Scientist: The starting design is a minibinder against a beta-lactamase from Campylobacterota, possibly just one domain of it.

Target: METTMENANKAFNEERYDVSFAMFNALAKEGYTDAIYLVGRHYKEGYGVEADHEKAISIWKRASKRGSLDAQYALLEITQTTTQCCKG

Starting binder: SSAELRLRANKRMLRQLIKNKRADVKANGLDEEDSEEIADFRRKLSDAEAGIDGASPAEIAELIDRFLDLIIEFLKLLKKAEKERAAAQ

Structure prediction before any mutation:
């Protein structure tokens, strides 16, 4: 299966999270901003990887700077739930 | 468009988070301190809030980064104040 945004999303929608995590990571290294955001989602929710909110925030900062509105929303949302959020 | 709606939602949420952080300053008694650090922190919150109107997605990304740094700064100010209050007892 070719590593494309379409195939990565298909794997994600089929809940094959080990596959989607690997594909989105490869796409993120190629500079696909949507993929960077979705790697952050995998870390936030623990999809195919142990959940790590600090890692998710770090990744979403990168996607946000590249223009991801979804990453911006994710960063804002995660700060609402803690007084100690955002270890950069 | 969908992107315009998301940007507006992001702006609204950032405004609310800044308002909440002002309330946190008051709730923790930090606004009662005549301290240059607290005054500077409050000014940084106001500057970030003032930058939201008319901001592009790139400018909002920068404001969000700035706000995340302000959250860290707030925690340091709070910890310093708690330590000073404990030492005064």
């Amino acid at each position: 299966m070719e590593t494309t945004m379409e195939n990565a999303n298909k794997a994600f929608n089929e809940e094959r999270y080990d596959v989607s995590f690997a594909m989105f990571n490869a796409l993120a290294k190629e500079g696909y901003t949507d993929a960077i955001y979705l790697v952050g989602r995998h870390y936030k929710e623990g999809y195919g990887v142990e959940a790590d909110h600090e890692k998710a925030i770090s990744i979403w900062k990168r996607a946000s700077k590249r223009g991801s509105l979804d990453a911006q929303y994710a960063l804002l949302e995660i700060t609402q739930t803690t007084t100690q959020c955002c270890k950069g | 468009s969908s992107a315009e709606l998301r940007l507006r939602a992001n702006k609204r949420m950032l405004r609310q988070l800044i308002k909440n952080k002002r309330a946190d300053v008051k709730a923790n008694g930090l606004d009662e301190e005549d301290s240059e650090e607290i005054a500077d922190f409050r000014r940084k919150l106001s500057d970030a809030e003032a930058g939201i109107d008319g901001a592009s997605p790139a400018e909002i990304a920068e404001l969000i980064d700035r706000f995340l740094d302000l959250i860290i700064e707030f925690l340091k100010l709070l910890k310093k104040a708690e330590k000073e209050r404990a030492a005064a007892q």

How does it sit?

Colleague: Every structure and binding verdict here is a prediction from a modelled interface, with nothing measured. The binder uses its first and third helices. On the first, Asn10, Met13, Leu14 and Leu17 gather around target Leu76, while Arg6 forms a salt bridge with target Asp70. On the third, Ile64 lies against target Gln72, Leu75 and Leu76, and Asp65 pairs with target Lys65.

Scientist: The first round is Ala61Gln, on the binder's third helix, where the alanine rests against target Ser64. Briefly, what happens to predicted binding?

Colleague: It is badly impaired, and no reliable pose emerges. The helices probably come too close here to admit glutamine. The starting design remains the current lead.

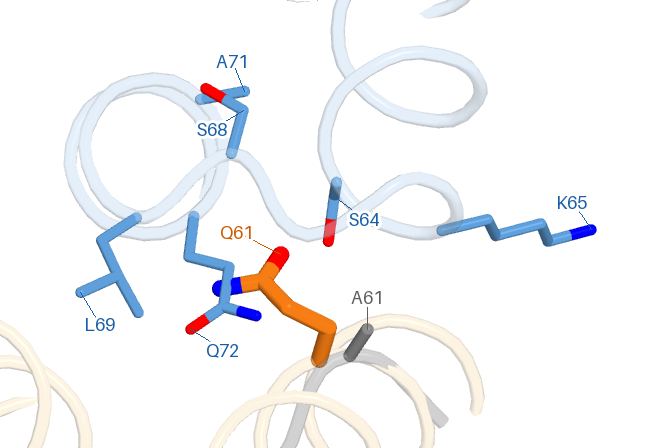
Ala61Gln overlaid on the earlier pose near target Ser64, Lys65 and Gln72, with the old side chain gray, the new one orange and target residues blue. Throughout, dashed lines are the polar contacts of just the one model drawn; the text goes by what most predictions agree on, which may be fewer bonds.

Scientist: Binder Asn10 hydrogen-bonds to target Gln72 and the Leu69 backbone, and touches Tyr73 and Leu76. Is Asn10Asp a predicted upgrade or downgrade?

Colleague: A large downgrade, without a dependable pose. Aspartate has nearly the same shape, so I suspect the cost of burying a negative charge among those residues.

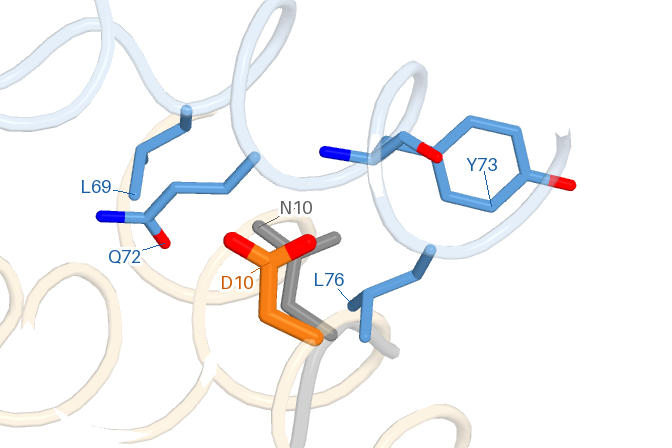
Asn10Asp overlaid on the earlier pose, with target Leu69, Gln72, Tyr73 and Leu76.

Scientist: Now Asn10Glu, Lys19Arg, Pro57Ala and Arg66Gln together. Besides Asn10, only Pro57 has steady contacts, touching target Leu69 and hydrogen-bonding through its backbone to Gln72. Harmful or helpful in the model?

Colleague: Very harmful, apparently, and the binder's placement becomes uncertain. Another acid at position 10 is a plausible cause, but the four substitutions can't be separated.

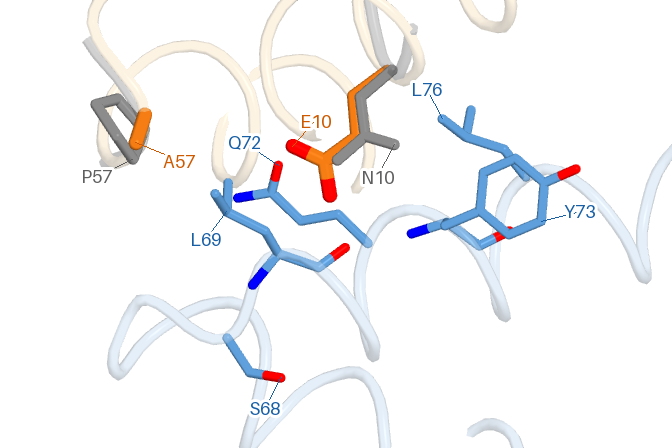
Asn10Glu and Pro57Ala overlaid on the earlier pose, near target Leu69, Gln72 and Tyr73.

Scientist: Take Leu14Phe, Leu17Gln, Leu68Ala and Leu75Ile. Binder Leu14 touches target Leu76, Leu17 touches Leu76 and Gln80, and Leu68 touches Lys61 and Thr79. The binder's own Leu75 has no steady partner. Does expected affinity go up or down?

Colleague: Down. Phe14 keeps target Leu76, Gln17 adds hydrogen bonds to Gln80 and the Leu76 backbone, and Ile75 reaches Thr82 and Thr83. But Ala68 loses target Thr79, binder Pro57 loses both its partners, and Asn10 lets go of target Tyr73. Gains at one end of the interface may not repay losses at the other.

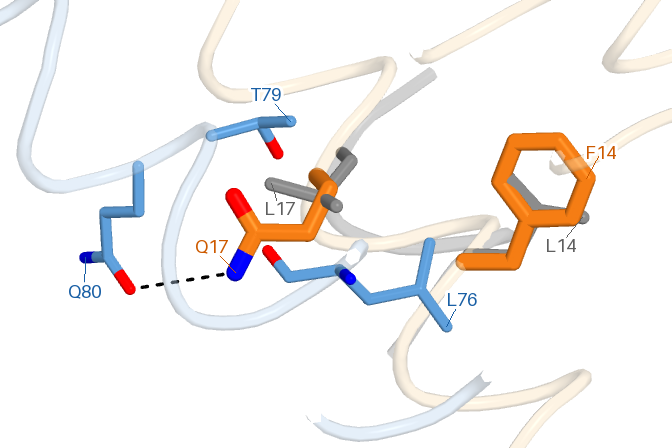
Leu17Gln and Leu14Phe beside target Leu76, Thr79 and Gln80.

Scientist: What does Leu68Tyr alone do to predicted binding, replacing that leucine against target Lys61 and Thr79?

Colleague: It impairs it severely, leaving no trustworthy pose. A rigid ring with a hydroxyl may fit poorly where the branched leucine sits.

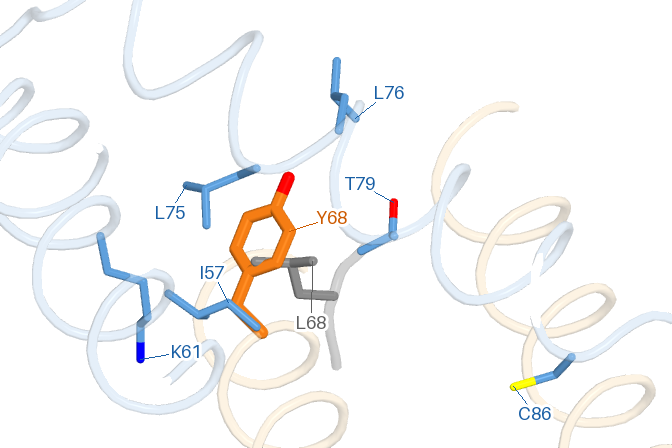
Leu68Tyr with target Lys61, Leu75 and Thr79.

Scientist: Next come Met13Gln, Ile64Phe, Ile71Val and Ile72Trp. Met13 lies on target Tyr73, Leu76 and Glu77, Ile64 on Gln72, Leu75 and Leu76, and Ile71 on Thr79. Binder Ile72 has no stable contact. Upgrade or downgrade, as modelled?

Colleague: A steep downgrade, with no convincing pose. Added polarity at 13 or bulk at 64 could disturb the packing around target Leu76, though no single substitution can be blamed.

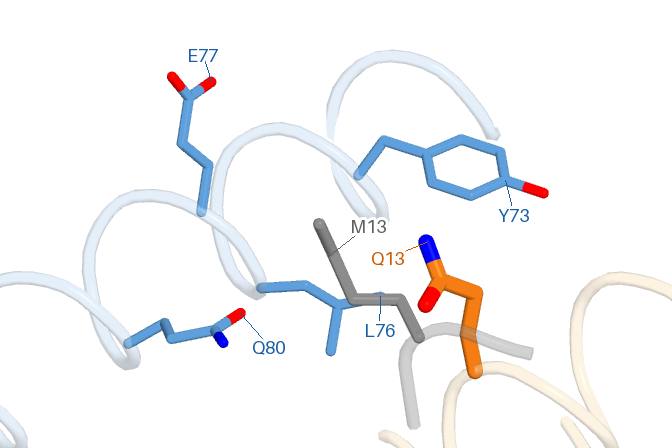
Met13Gln among target Tyr73, Leu76, Glu77 and Gln80.

Scientist: And Ile64Gln by itself, at that spot against target Gln72, Leu75 and Leu76? Is it predicted to harm or help?

Colleague: To harm, greatly. The binder finds no settled placement. Those two target leucines likely need a fitting hydrocarbon partner, and an amide there would give up water for little return.

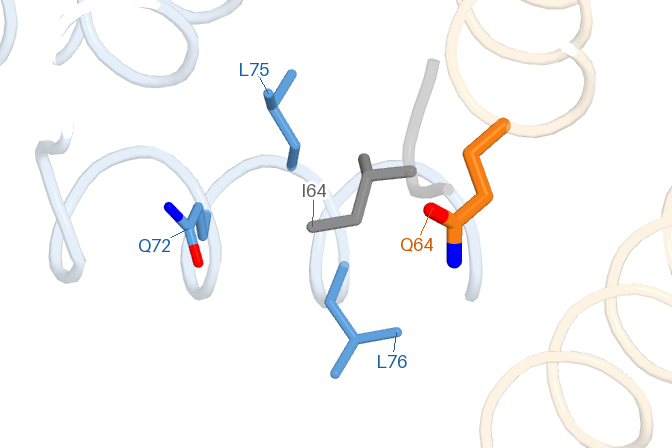
Ile64Gln facing target Gln72, Leu75 and Leu76.

Scientist: This round combines Glu4Leu, Ala58Glu, Leu68Trp and Phe74Tyr. Only Leu68 holds the target steadily, at Lys61 and Thr79. Which way does computed affinity move?

Colleague: Down. Trp68 keeps both partners and adds target Leu75, while the other three stay out of contact. The binder also adopts a different pose, so the big ring may fit only by displacing it.

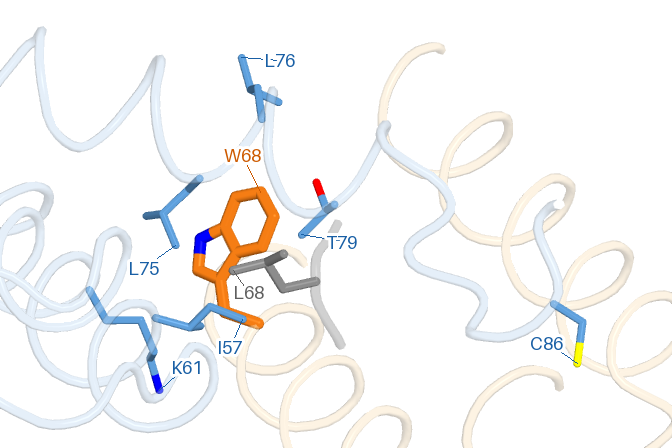
Leu68Trp with target Lys61, Leu75 and Thr79.

Scientist: Suppose Leu68Trp comes with Asn10Asp, Ala61Glu and Glu82Lys. That also alters the hydrogen bonder to target Leu69 and Gln72 and the alanine on Ser64, while binder Glu82 has no regular partner. The effect on predicted binding?

Colleague: It is impaired. In an altered pose, Trp68 touches target Lys61, Leu75 and Thr79, but Asp10, Glu61 and Lys82 hold nothing steadily. The tryptophan's contacts seem not to replace what positions 10 and 61 lose.

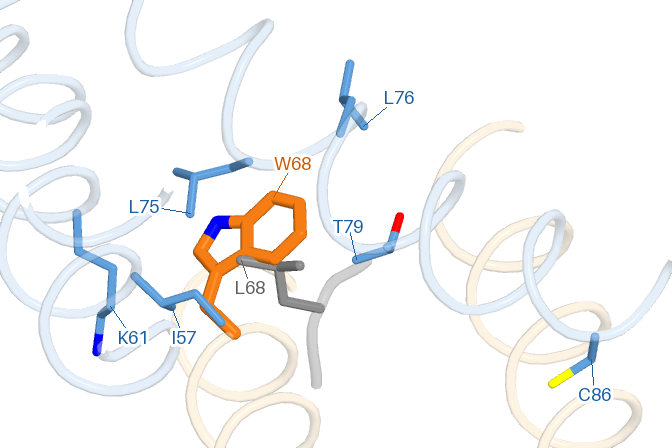
Leu68Trp near target Ile57, Lys61, Leu75 and Thr79.

Scientist: Ala61Met puts a flexible, nonpolar side chain where alanine meets target Ser64. A computed upgrade or downgrade?

Colleague: A major downgrade, with no credible pose. Since methionine fares like glutamine, size looks a likelier problem than polarity.

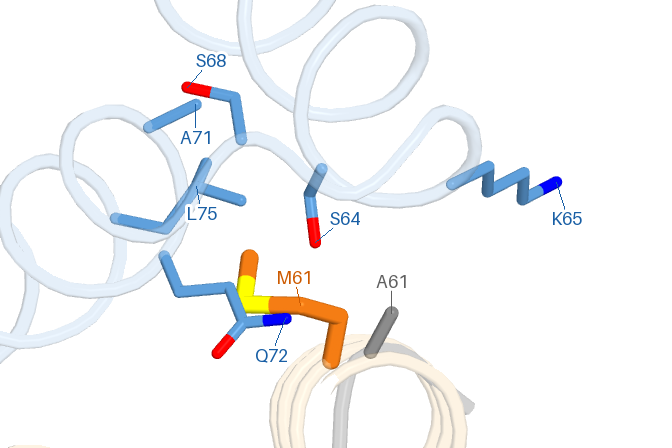
Ala61Met overlaid on the earlier pose, near target Ser64, Lys65 and Gln72.

Scientist: How about Lys21Met, Ala23Ser, Ala61Glu and Leu68Trp? The first two replace residues without lasting contacts, Ala61 touches target Ser64, and Leu68 touches Lys61 and Thr79. Harmful or helpful, by prediction?

Colleague: Strongly harmful, it seems. The pose changes, with Trp68 on target Lys61 and Leu75 but off Thr79. Met21 only grazes target Thr83, and Ser23 and Glu61 find no steady partner. Enlarging both 61 and 68 may prevent the original fit.

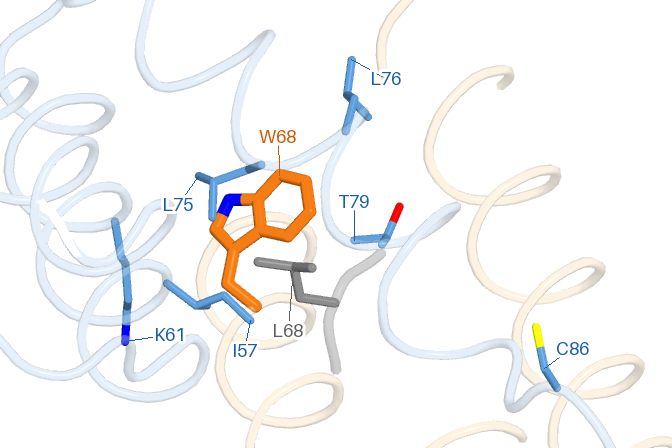
Leu68Trp beside target Lys61, Leu75 and Thr79.

Scientist: Leu75Met changes a residue on the binder's third helix that has no consistent target contact. Does it push expected affinity up or down?

Colleague: Neither direction, it seems. Methionine makes no steady contact either, which is probably why little changes. The starting design is still the current lead.

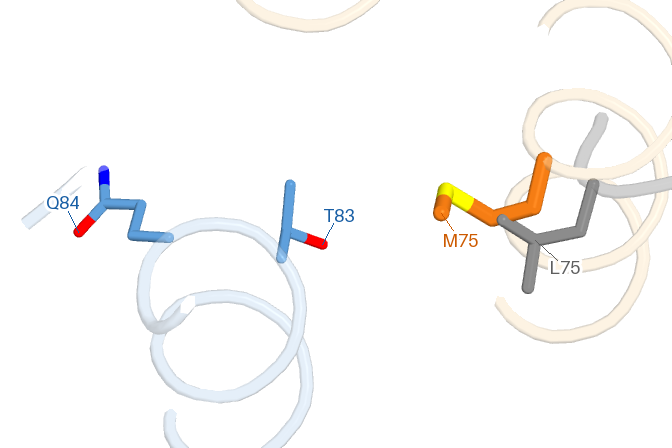
Leu75Met near target Thr83 and Gln84.

Scientist: Ala61Tyr replaces the methyl group on target Ser64 with an aromatic ring. What is predicted for binding?

Colleague: Severe impairment, and no pose to rely on. A gap that seems too narrow for methionine would hardly take tyrosine.

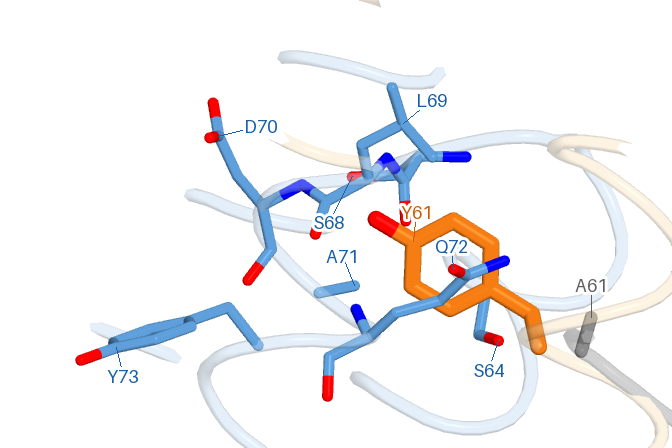
Ala61Tyr overlaid on the earlier pose, near target Ser64, Ser68 and Gln72.

Scientist: And Ala61Leu, a more compact hydrophobic choice against target Ser64? Upgrade or downgrade in the model?

Colleague: A heavy downgrade, again with uncertain placement. Polar, flexible, aromatic and branched replacements all fare poorly here, which points to lack of room.

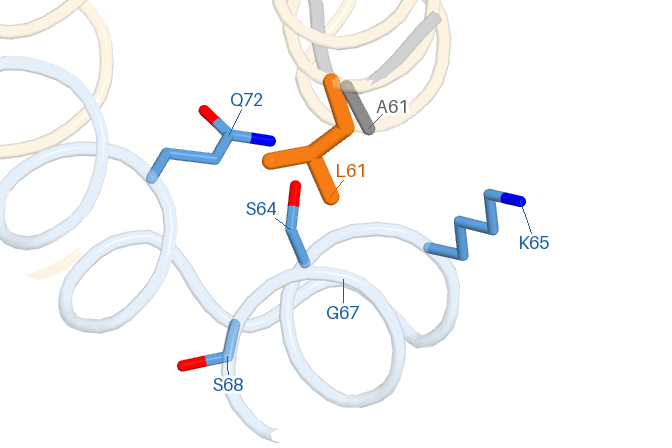
Ala61Leu overlaid on the earlier pose, near target Ser64, Lys65 and Ser68.

Scientist: Binder Pro57, on the third helix, touches target Leu69 and has that backbone hydrogen bond to Gln72. Is Pro57Leu expected to be harmful or helpful?

Colleague: Helpful, apparently. Leu57 keeps both interactions and also reaches Gly67 in a target loop, while binder Met13 picks up target Gln80. Glycine has no side chain, so leucine probably finds room to cover extra surface there. Pro57Leu is carried forward as the current lead.

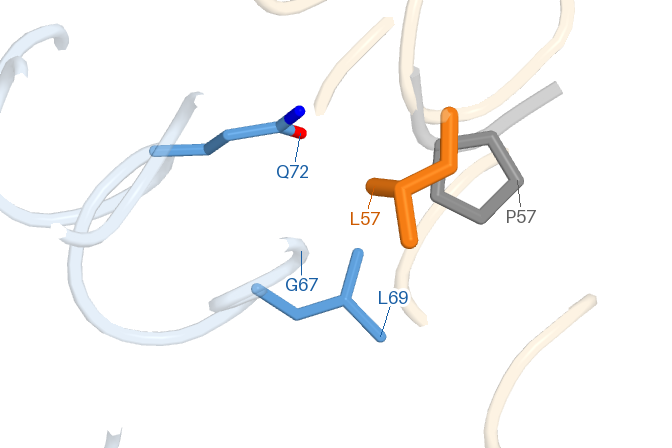
Pro57Leu with target Gly67, Leu69 and Gln72.

Scientist: On that lead, consider Asn10Leu, Ala58Lys, Ile60Phe and Leu75Asn. Here Asn10 hydrogen-bonds to target Gln72 and the Leu69 backbone and touches Leu76. Binder Ile60 only brushes target Gln72, Leu75 just skims Thr83, and Ala58 has no steady contact. Does predicted affinity go up or down?

Colleague: Up, and all four are kept. Leu10 packs against target Leu69, Gln72 and Tyr73, Phe60 settles on Gln72, and Asn75 hydrogen-bonds to the Cys86 backbone. Lys58 stays out of contact. Binder Ala61 gains target Lys65, and binder Lys76 gains Gly88. In exchange, position 10's hydrogen bonds go, as does Leu57's, and binder Leu7 and Met13 lose target Leu69 and Gln80, respectively.

Better packing and a hold on the target's terminal loop may outweigh those losses, but no substitution can take individual credit. Position 10 does tolerate losing its hydrogen bonds in this setting, which supports charge as the trouble with the acids.

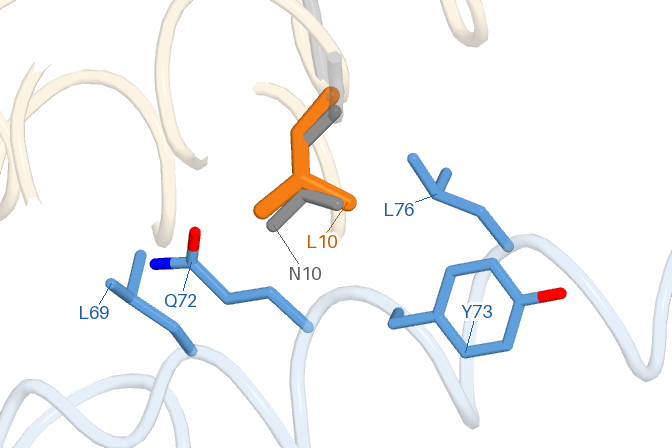
Asn10Leu among target Leu69, Gln72, Tyr73 and Leu76.

Scientist: Where does that leave the design?

Colleague: This one is the best overall, with a confidently modelled interface and far better predicted binding than the start. It carries Asn10Leu, Pro57Leu, Ala58Lys, Ile60Phe and Leu75Asn.

Final binder: SSAELRLRALKRMLRQLIKNKRADVKANGLDEEDSEEIADFRRKLSDAEAGIDGASLKEFAELIDRFLDLIIEFNKLLKKAEKERAAAQ

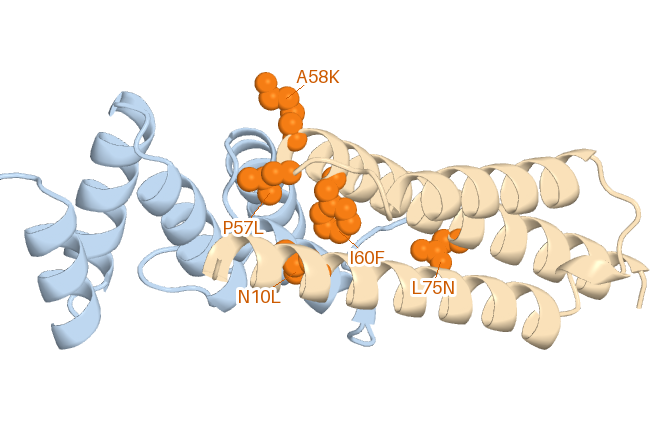
The whole final complex, with the target pale blue, the binder pale orange and side chains that differ from the start as orange spheres.

Scientist: So what does this target want from a binder?

Colleague: The predictions favor a nonpolar center around target Leu76, supplied by binder Met13, Leu14, Leu17 and Ile64, with Leu68 nearby against target Lys61. Salt bridges flank it, from binder Arg6 to target Asp70 and binder Asp65 to target Lys65, though neither is tested by substitution.

They favor alanine at binder position 61 and leucine at 57, beside target Gly67, the only gain traced to a single substitution. Leucine at 10, phenylalanine at 60 against target Gln72, and asparagine at 75 bonding to the target's Cys86 backbone are supported only as part of a group.

They disfavor anything larger than alanine at 61, an acid at 10, glutamine at 64 and large aromatic rings at 68. A new contact seems worth having only if the rest of the interface stays seated.